# Minibinder variants against a tyrosine–tRNA ligase C-terminal domain

The target was the tyrosine–tRNA ligase SYY-like C-terminal domain-containing protein from an Acidimicrobiales bacterium.

Target sequence: MELSRRRSFSADALDADDSLVDVLAQTGLCSSRGDARRTLAGGGIRINGERVPDGMTALPSGSAVDGRFVLLQKGKRQRHLLIID

Starting binder sequence: SNLPRVHERGRPGDEVELSARPSESELIEVSFRVLRVLKRSGGPVTVVLQAADERAERAADRFIAFFRKNYDRLREAVERQ

Predicted starting complex, target first:
Amino acid sequence: MELSRRRSFSADALDADDSLVDVLAQTGLCSSRGDARRTLAGGGIRINGERVPDGMTALPSGSAVDGRFVLLQKGKRQRHLLIID
Amino acid sequence: SNLPRVHERGRPGDEVELSARPSESELIEVSFRVLRVLKRSGGPVTVVLQAADERAERAADRFIAFFRKNYDRLREAVERQ
């Protein structure tokens, strides 16, 4: 069985050099890089329903469904769906 | 393409509807509003969609849960639309 090619969302889709903090700020889920850092440290970010640990610096490889879709969640209320083409 | 392309048709403020059918008796429809379009010279376009209301927020959670577990089935369901 062939696996779909793995894709690193933050490295491949937005900019190869973007950190997770940059992704959260650029997509507007967080209001600034500072907001992104604080929210990550507080455990308030989920990617595709899974909590992001504080030490993570980029989206895990294979986070984007079909290499195209990523759901970013901040707290209970904010959902931003990224579509990468 | 098995899934909708939004990068050429999405502008901030536009509404986008995505759907998935986990079974013959269940349809998940999620409405989003285009919040941003991130473009890079020579690189991919990323469209950022925001869940439009509380119902859309709950549906988005169900949508991604299905998405993660059943990608091939989701692809087939979108093709029927």

All structures and binding outcomes here were computed, with no affinity measurements behind them.

## Variant 1: Y71→H

Binder Y71, in helix 2, lay against target D66 and hydrogen-bonded to it. With histidine swapped in, predicted binding ended up much like that of the parent, the best design so far. H71 only grazed D66, which suggested that this hydrogen bond contributed little in the starting pose. The parent was kept.

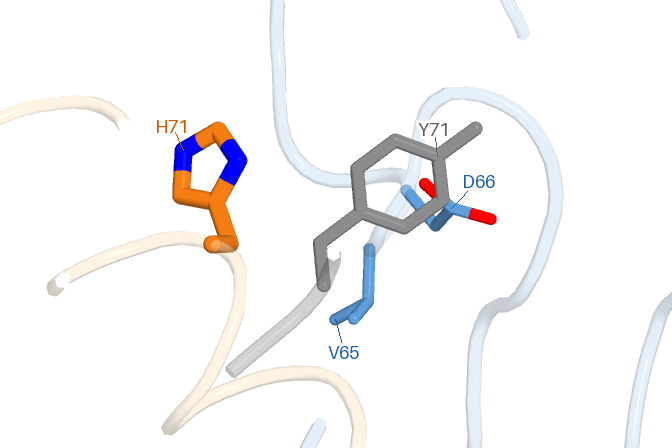
Y71→H beside target V65 and D66, with the old side chain in gray, the new one in orange and target residues in blue. Dashes in these pictures mark polar contacts in a single prediction; a bond that most other predictions lack is treated as absent in the text.

## Variant 2: V45→I

Binder V45, in strand 3, made a main-chain hydrogen bond with the backbone of target D85. The model indicated that isoleucine left the interface about as strong as before. I45 kept the bond, and binder P44 gained contact with target I84. Both side chains are β-branched and suit a strand, so the pairing probably had little reason to change. The edit was not retained.

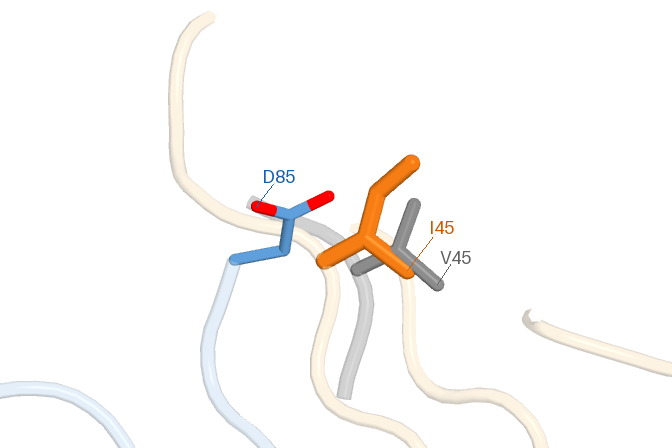
V45→I next to target D85.

## Variant 3: R40→W

Binder R40, in strand 2, formed a salt bridge with target D15 and a hydrogen bond to target Q26. Predicted affinity with tryptophan was lower than the parent's. W40 rested on target F9 and L14, and binder P44 reached target I84, but the nonpolar contacts apparently did not repay the lost polar ones in this pose. The parent stayed.

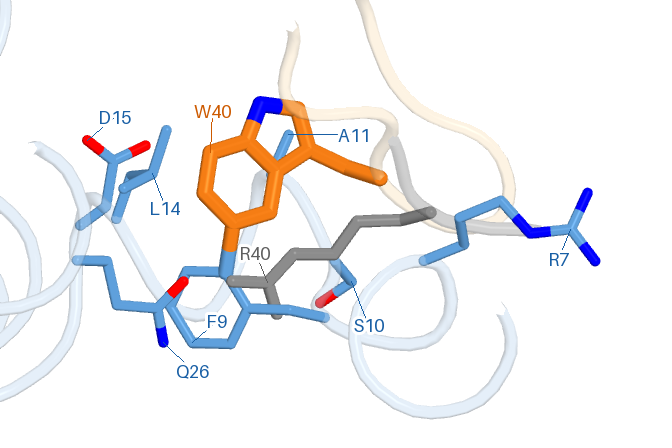
R40→W among target F9, L14, D15 and Q26.

## Variant 4: A51→N

Binder A51, in strand 3, paired through its backbone with target R79. Swapping in asparagine gave a weaker predicted binder. The model could not place this variant reliably, so its contacts offered no explanation. A larger polar side chain may have fitted poorly at this end of the paired strand. The edit was dropped.

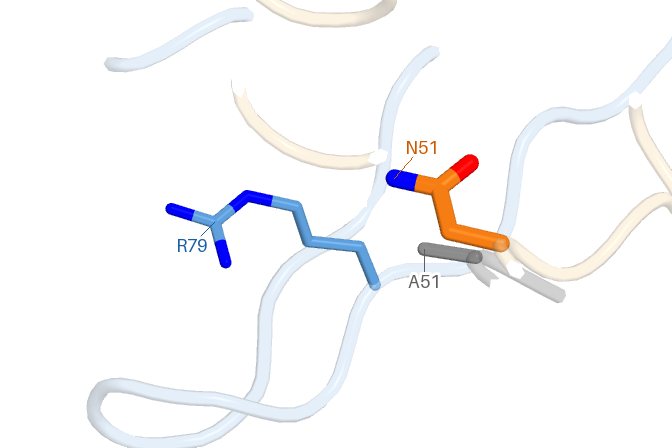
A51→N near target R79.

## Variant 5: L35→M

Binder L35, in strand 2, brushed target T27 and H80. According to the model, methionine weakened the interface. M35 had no consistent contact with the target, although binder P44 met target I84 and binder E57 gained a salt bridge with target R77. These changes did not clearly explain the decline; leucine may have supported the binder's own sheet better. L35 was kept.

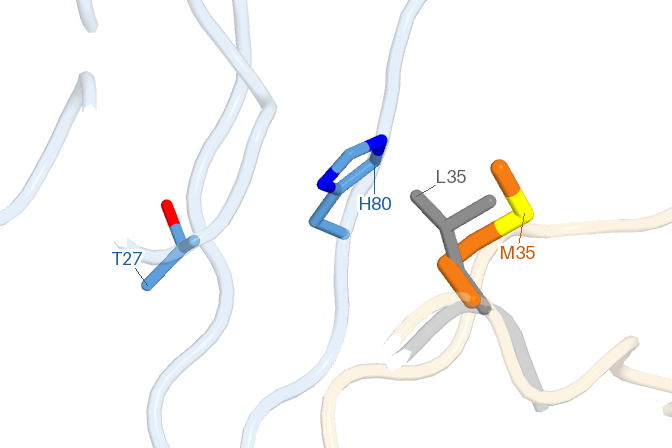
L35→M near target T27 and H80.

## Variant 6: I64→W

Binder I64, in helix 2, sat against target N48 and L71. With tryptophan there, predicted affinity was higher than the parent's.

The binder repositioned, and W64 covered target L71, R79 and L81. The broad indole ring probably buried more of this largely nonpolar face of the target's sheet. Binder L35 gained contact with target H80 and binder P44 with target I84, while binder E57 traded contact with target R77 for a salt bridge to R79. Binder Q50 left target H80, and binder A51 lost its backbone bond to target R79. This variant became the parent.

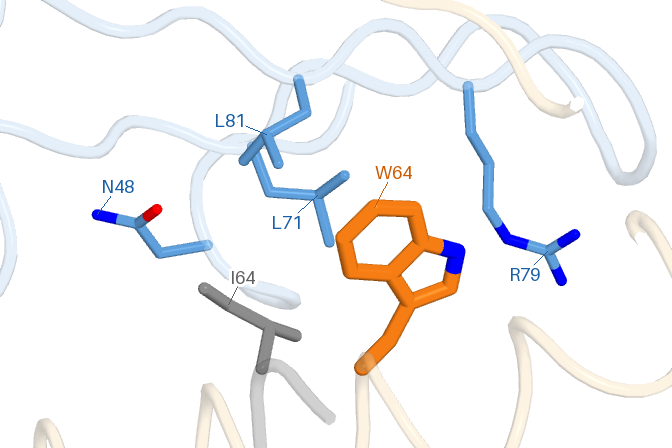
I64→W among target N48, L71, R79 and L81.

## Variant 7: R36→A

Binder R36, in strand 2, hydrogen-bonded to the backbone of target Q26 and lay along T27. With alanine in its place, the binder ended up weaker in the prediction. A36 made no lasting target contact, and the binder moved, with its R68 finding the backbone of target G49. Alanine has neither the reach nor the side-chain donor to engage this target helix, which likely accounted for the loss. R36 stayed.

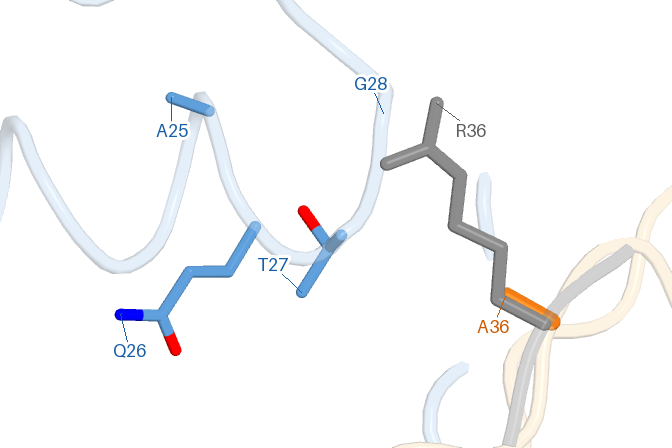
R36→A beside target A25, Q26, T27 and G28.

## Variant 8: P4→F

Binder P4, in helix 1, made only glancing contact with target R68 and F69. The model indicated that phenylalanine strengthened the interface.

In an adjusted pose, F4 nestled against target V65, D66 and F69, and its backbone hydrogen-bonded to D66. Binder V6 reached target F69 and binder R68 engaged target G49, while binder D61 lost its salt bridge with target R79. The added aromatic surface probably suited this nonpolar patch, though removing proline's backbone constraint may also have helped. The edit was carried forward alongside W64.

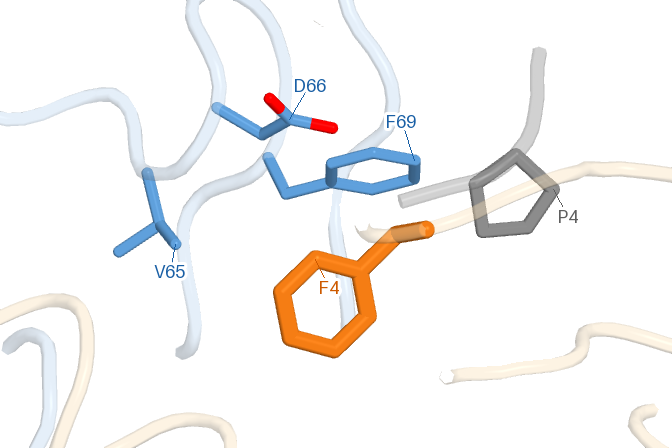
P4→F near target V65, D66 and F69, with the old binder superimposed on the new pose.

## Variant 9: L38→Q

Binder L38, in strand 2, rested on target Q26 and T27. Predicted affinity with glutamine was far lower than the parent's. No dependable binding pose emerged, leaving the cause uncertain. A polar amide may have been a poor substitute for a leucine that shielded the target helix and perhaps stabilized the binder's fold. The edit was discarded.

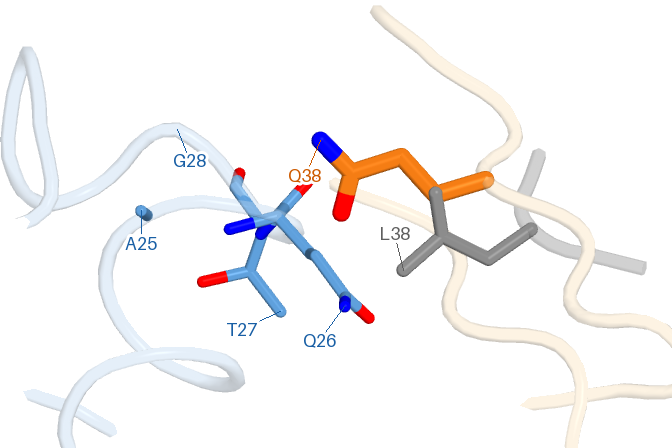
L38→Q near target A25, Q26, T27 and G28, with the variant superimposed on the parent's pose.

## Variant 10: R40→W in the F4/W64 parent

In this parent, binder R40 touched target D15, formed a salt bridge with D18 and hydrogen-bonded to Q26. Swapping in tryptophan left predicted binding close to the parent's. W40 settled against target F9, V23 and Q26, while binder T46 lost target L14. Here the ring's packing seemed to offset the lost polar bonds, unlike in variant 3, so the edit's cost appeared to depend on the surrounding pose. R40 was retained.

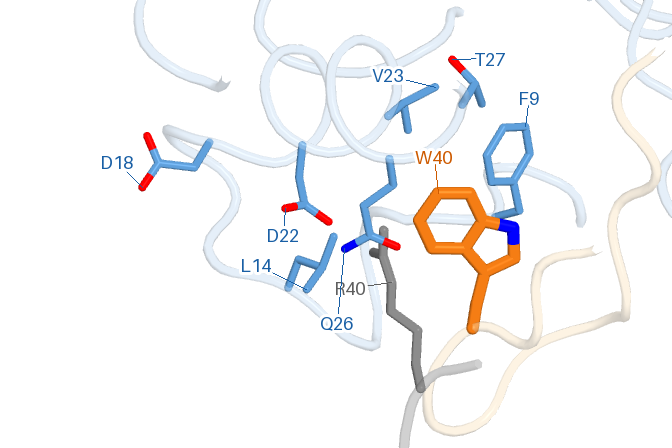
R40→W in the F4/W64 parent, among target F9, D18, V23 and Q26.

## Variant 11: Y71→F

Binder Y71 now contacted target N48, E50 and V65, with a hydrogen bond to E50. The model showed phenylalanine greatly weakening the interface.

F71 kept only target V65 as the binder shifted. Binder F4 lost its backbone bond to target D66, binder V6 left target F69, and binder F63 left target L81. Since only a hydroxyl was removed, that group probably helped hold this pose. Histidine had been tolerated earlier, but it was also polar and was tried in a different arrangement. Y71 stayed.

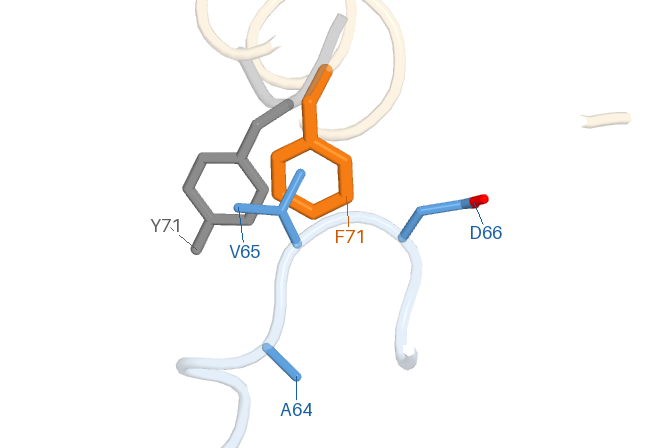
Y71→F near target A64, V65 and D66, with the old binder overlaid on the new pose.

## Variant 12: W64→M

Binder W64 lay across target L71, R79 and L81. With methionine, predicted affinity was far below the parent's.

M64 reached target V65, F69, L71 and L81 in an altered pose. Binder D61 regained its salt bridge with target R79, and binder F67 moved from target N48 to D66. Binder F4 lost its bond to target D66, and binder F63 lost target L81. Together with the isoleucine comparison, this suggested that the site favored a broad, rigid ring over hydrophobicity alone. W64 was kept.

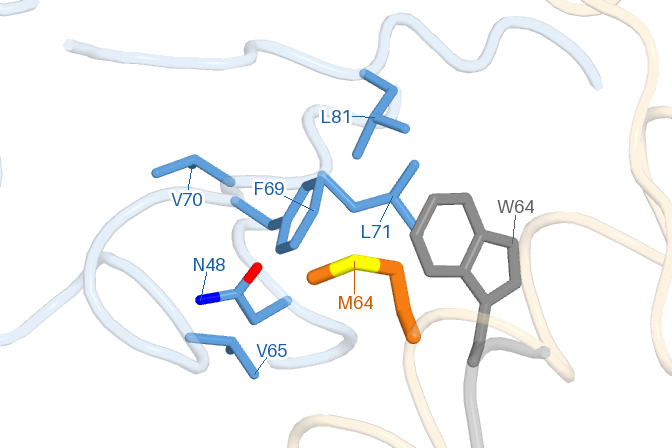
W64→M among target V65, F69, L71 and L81, with the old binder overlaid on the new pose.

## Variant 13: E57→V

Binder E57, in helix 2, formed a salt bridge with target R79. With valine swapped in, the binder ended up stronger in the prediction.

V57 tucked against target R77 and R79. Arginine has a hydrocarbon stem, and covering it may have been worth more than an exposed ion pair. The binder also resettled, so the gain may have been spread out: its L3 met target F69, its H7 met target D85, and its Q50 hydrogen-bonded to target H80. Binder F4 lost its bond to target D66, while binder V6 and L35 left target F69 and H80, respectively. This variant became the parent.

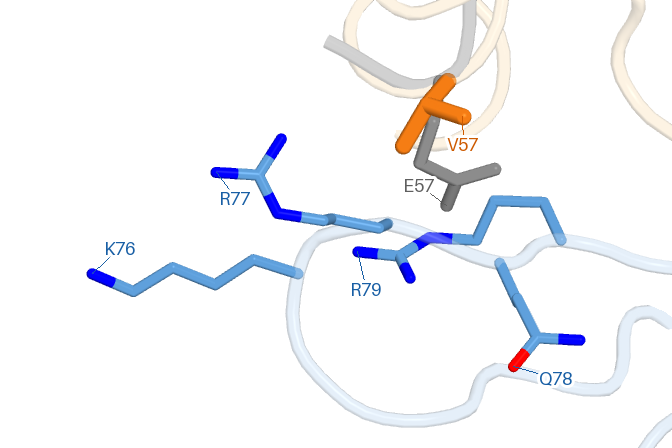
E57→V beside target R77 and R79, with the old binder superimposed on the new pose.

## Variant 14: F67→Q

Binder F67, in helix 2, leaned on target F69. In the model, glutamine weakened the interface. Q67 merely skimmed target V65, and the binder shifted. Its R68 gained a salt bridge with target E50, but its H7, A60 and Y71 lost target D85, R79 and V65, respectively. The aromatic pairing had probably helped seat the helix. F67 remained.

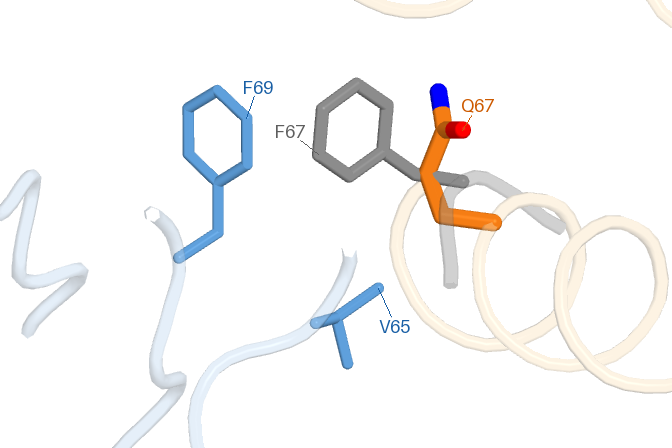
F67→Q near target V65 and F69.

## Variant 15: K39→R

Binder K39, in strand 2, was in marginal contact with target D12. Predicted affinity with arginine was similar to the parent's. R39 found no stable partner on the target, consistent with a peripheral position where either positive side chain served. The parent was unchanged.

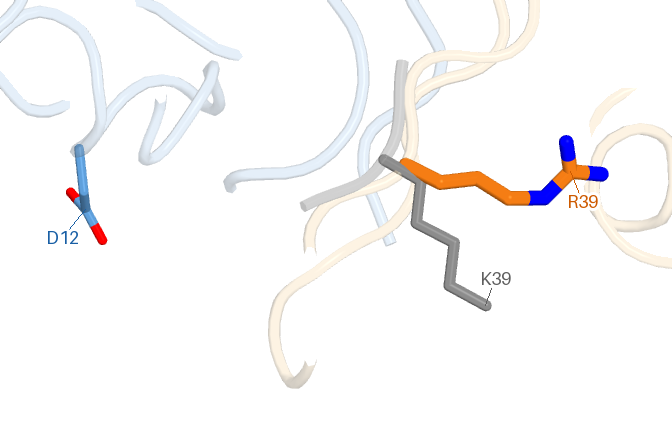
K39→R near target D12.

## Variant 16: H7→L

Binder H7, in helix 1, lay against target I83 and D85. Swapping in leucine gave about the same predicted binding. L7 touched the same residues, suggesting that similar bulk was enough. Binder R36 gained a bond to the backbone of target A25, and binder F67 reached target V65. Meanwhile binder V6 and Y71 left target I83 and F69, respectively, and binder W64 lost a hydrogen bond to target N48. The edit was not adopted.

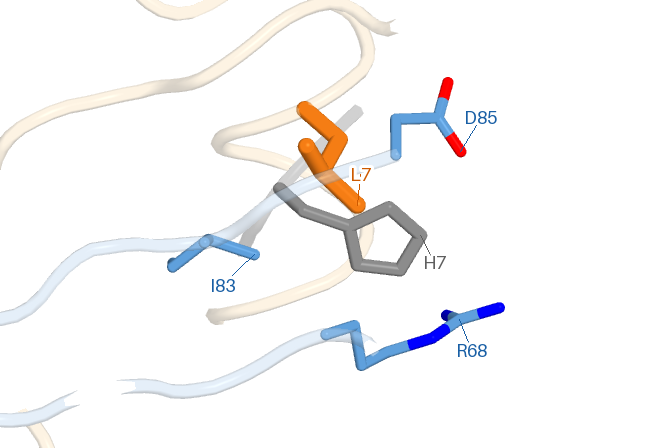
H7→L beside target R68, I83 and D85.

## The final design

The best design was variant 13, combining P4→F, E57→V and I64→W. It was predicted to bind far better than the starting binder, with a confidently modelled interface.

Final binder sequence: SNLFRVHERGRPGDEVELSARPSESELIEVSFRVLRVLKRSGGPVTVVLQAADERAVRAADRFWAFFRKNYDRLREAVERQ

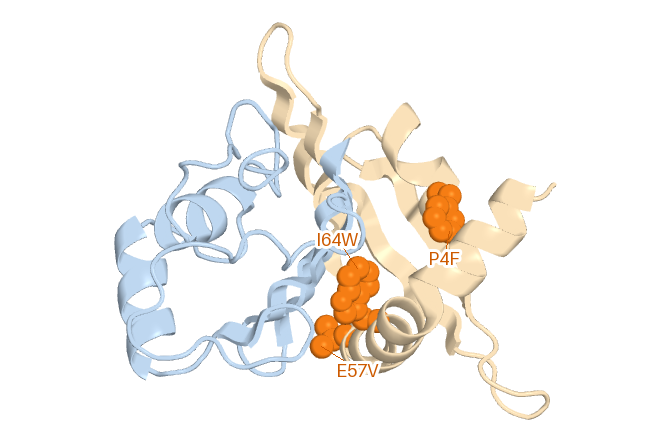
The final complex, with the target in pale blue, the binder in pale orange and side chains that differ from the start as orange spheres.

## What the predictions favored against this target

The modelled interface was built on strand pairing: binder V45, V47, L49 and A51 bonded through their backbones to target D85, I83, L81 and R79. Valine or isoleucine served at binder position 45, and alanine was preferred to asparagine at 51.

Beside that pairing, the predictions favored hydrophobic cover for target V65, F69, L71, L81 and I83. Binder W64 was central, supported by F67 and L3. Phenylalanine beat proline at binder position 4, although its direct contacts did not persist in the final model. Binder position 57 did better with valine against target R77 and R79 than with glutamate.

At the edges, the predictions favored binder R36 and L38 for the target helix around Q26 and T27, and the hydroxyl-bearing Y71, finally bonded to target D66. Binder R40, near target D12 and D15, was never bettered by tryptophan, while positions 7 and 39 tolerated the substitutions tried. The binder edits to avoid were a smaller aliphatic residue at 64, glutamine at 38 or 67, alanine at 36, methionine at 35, asparagine at 51 and phenylalanine at 71.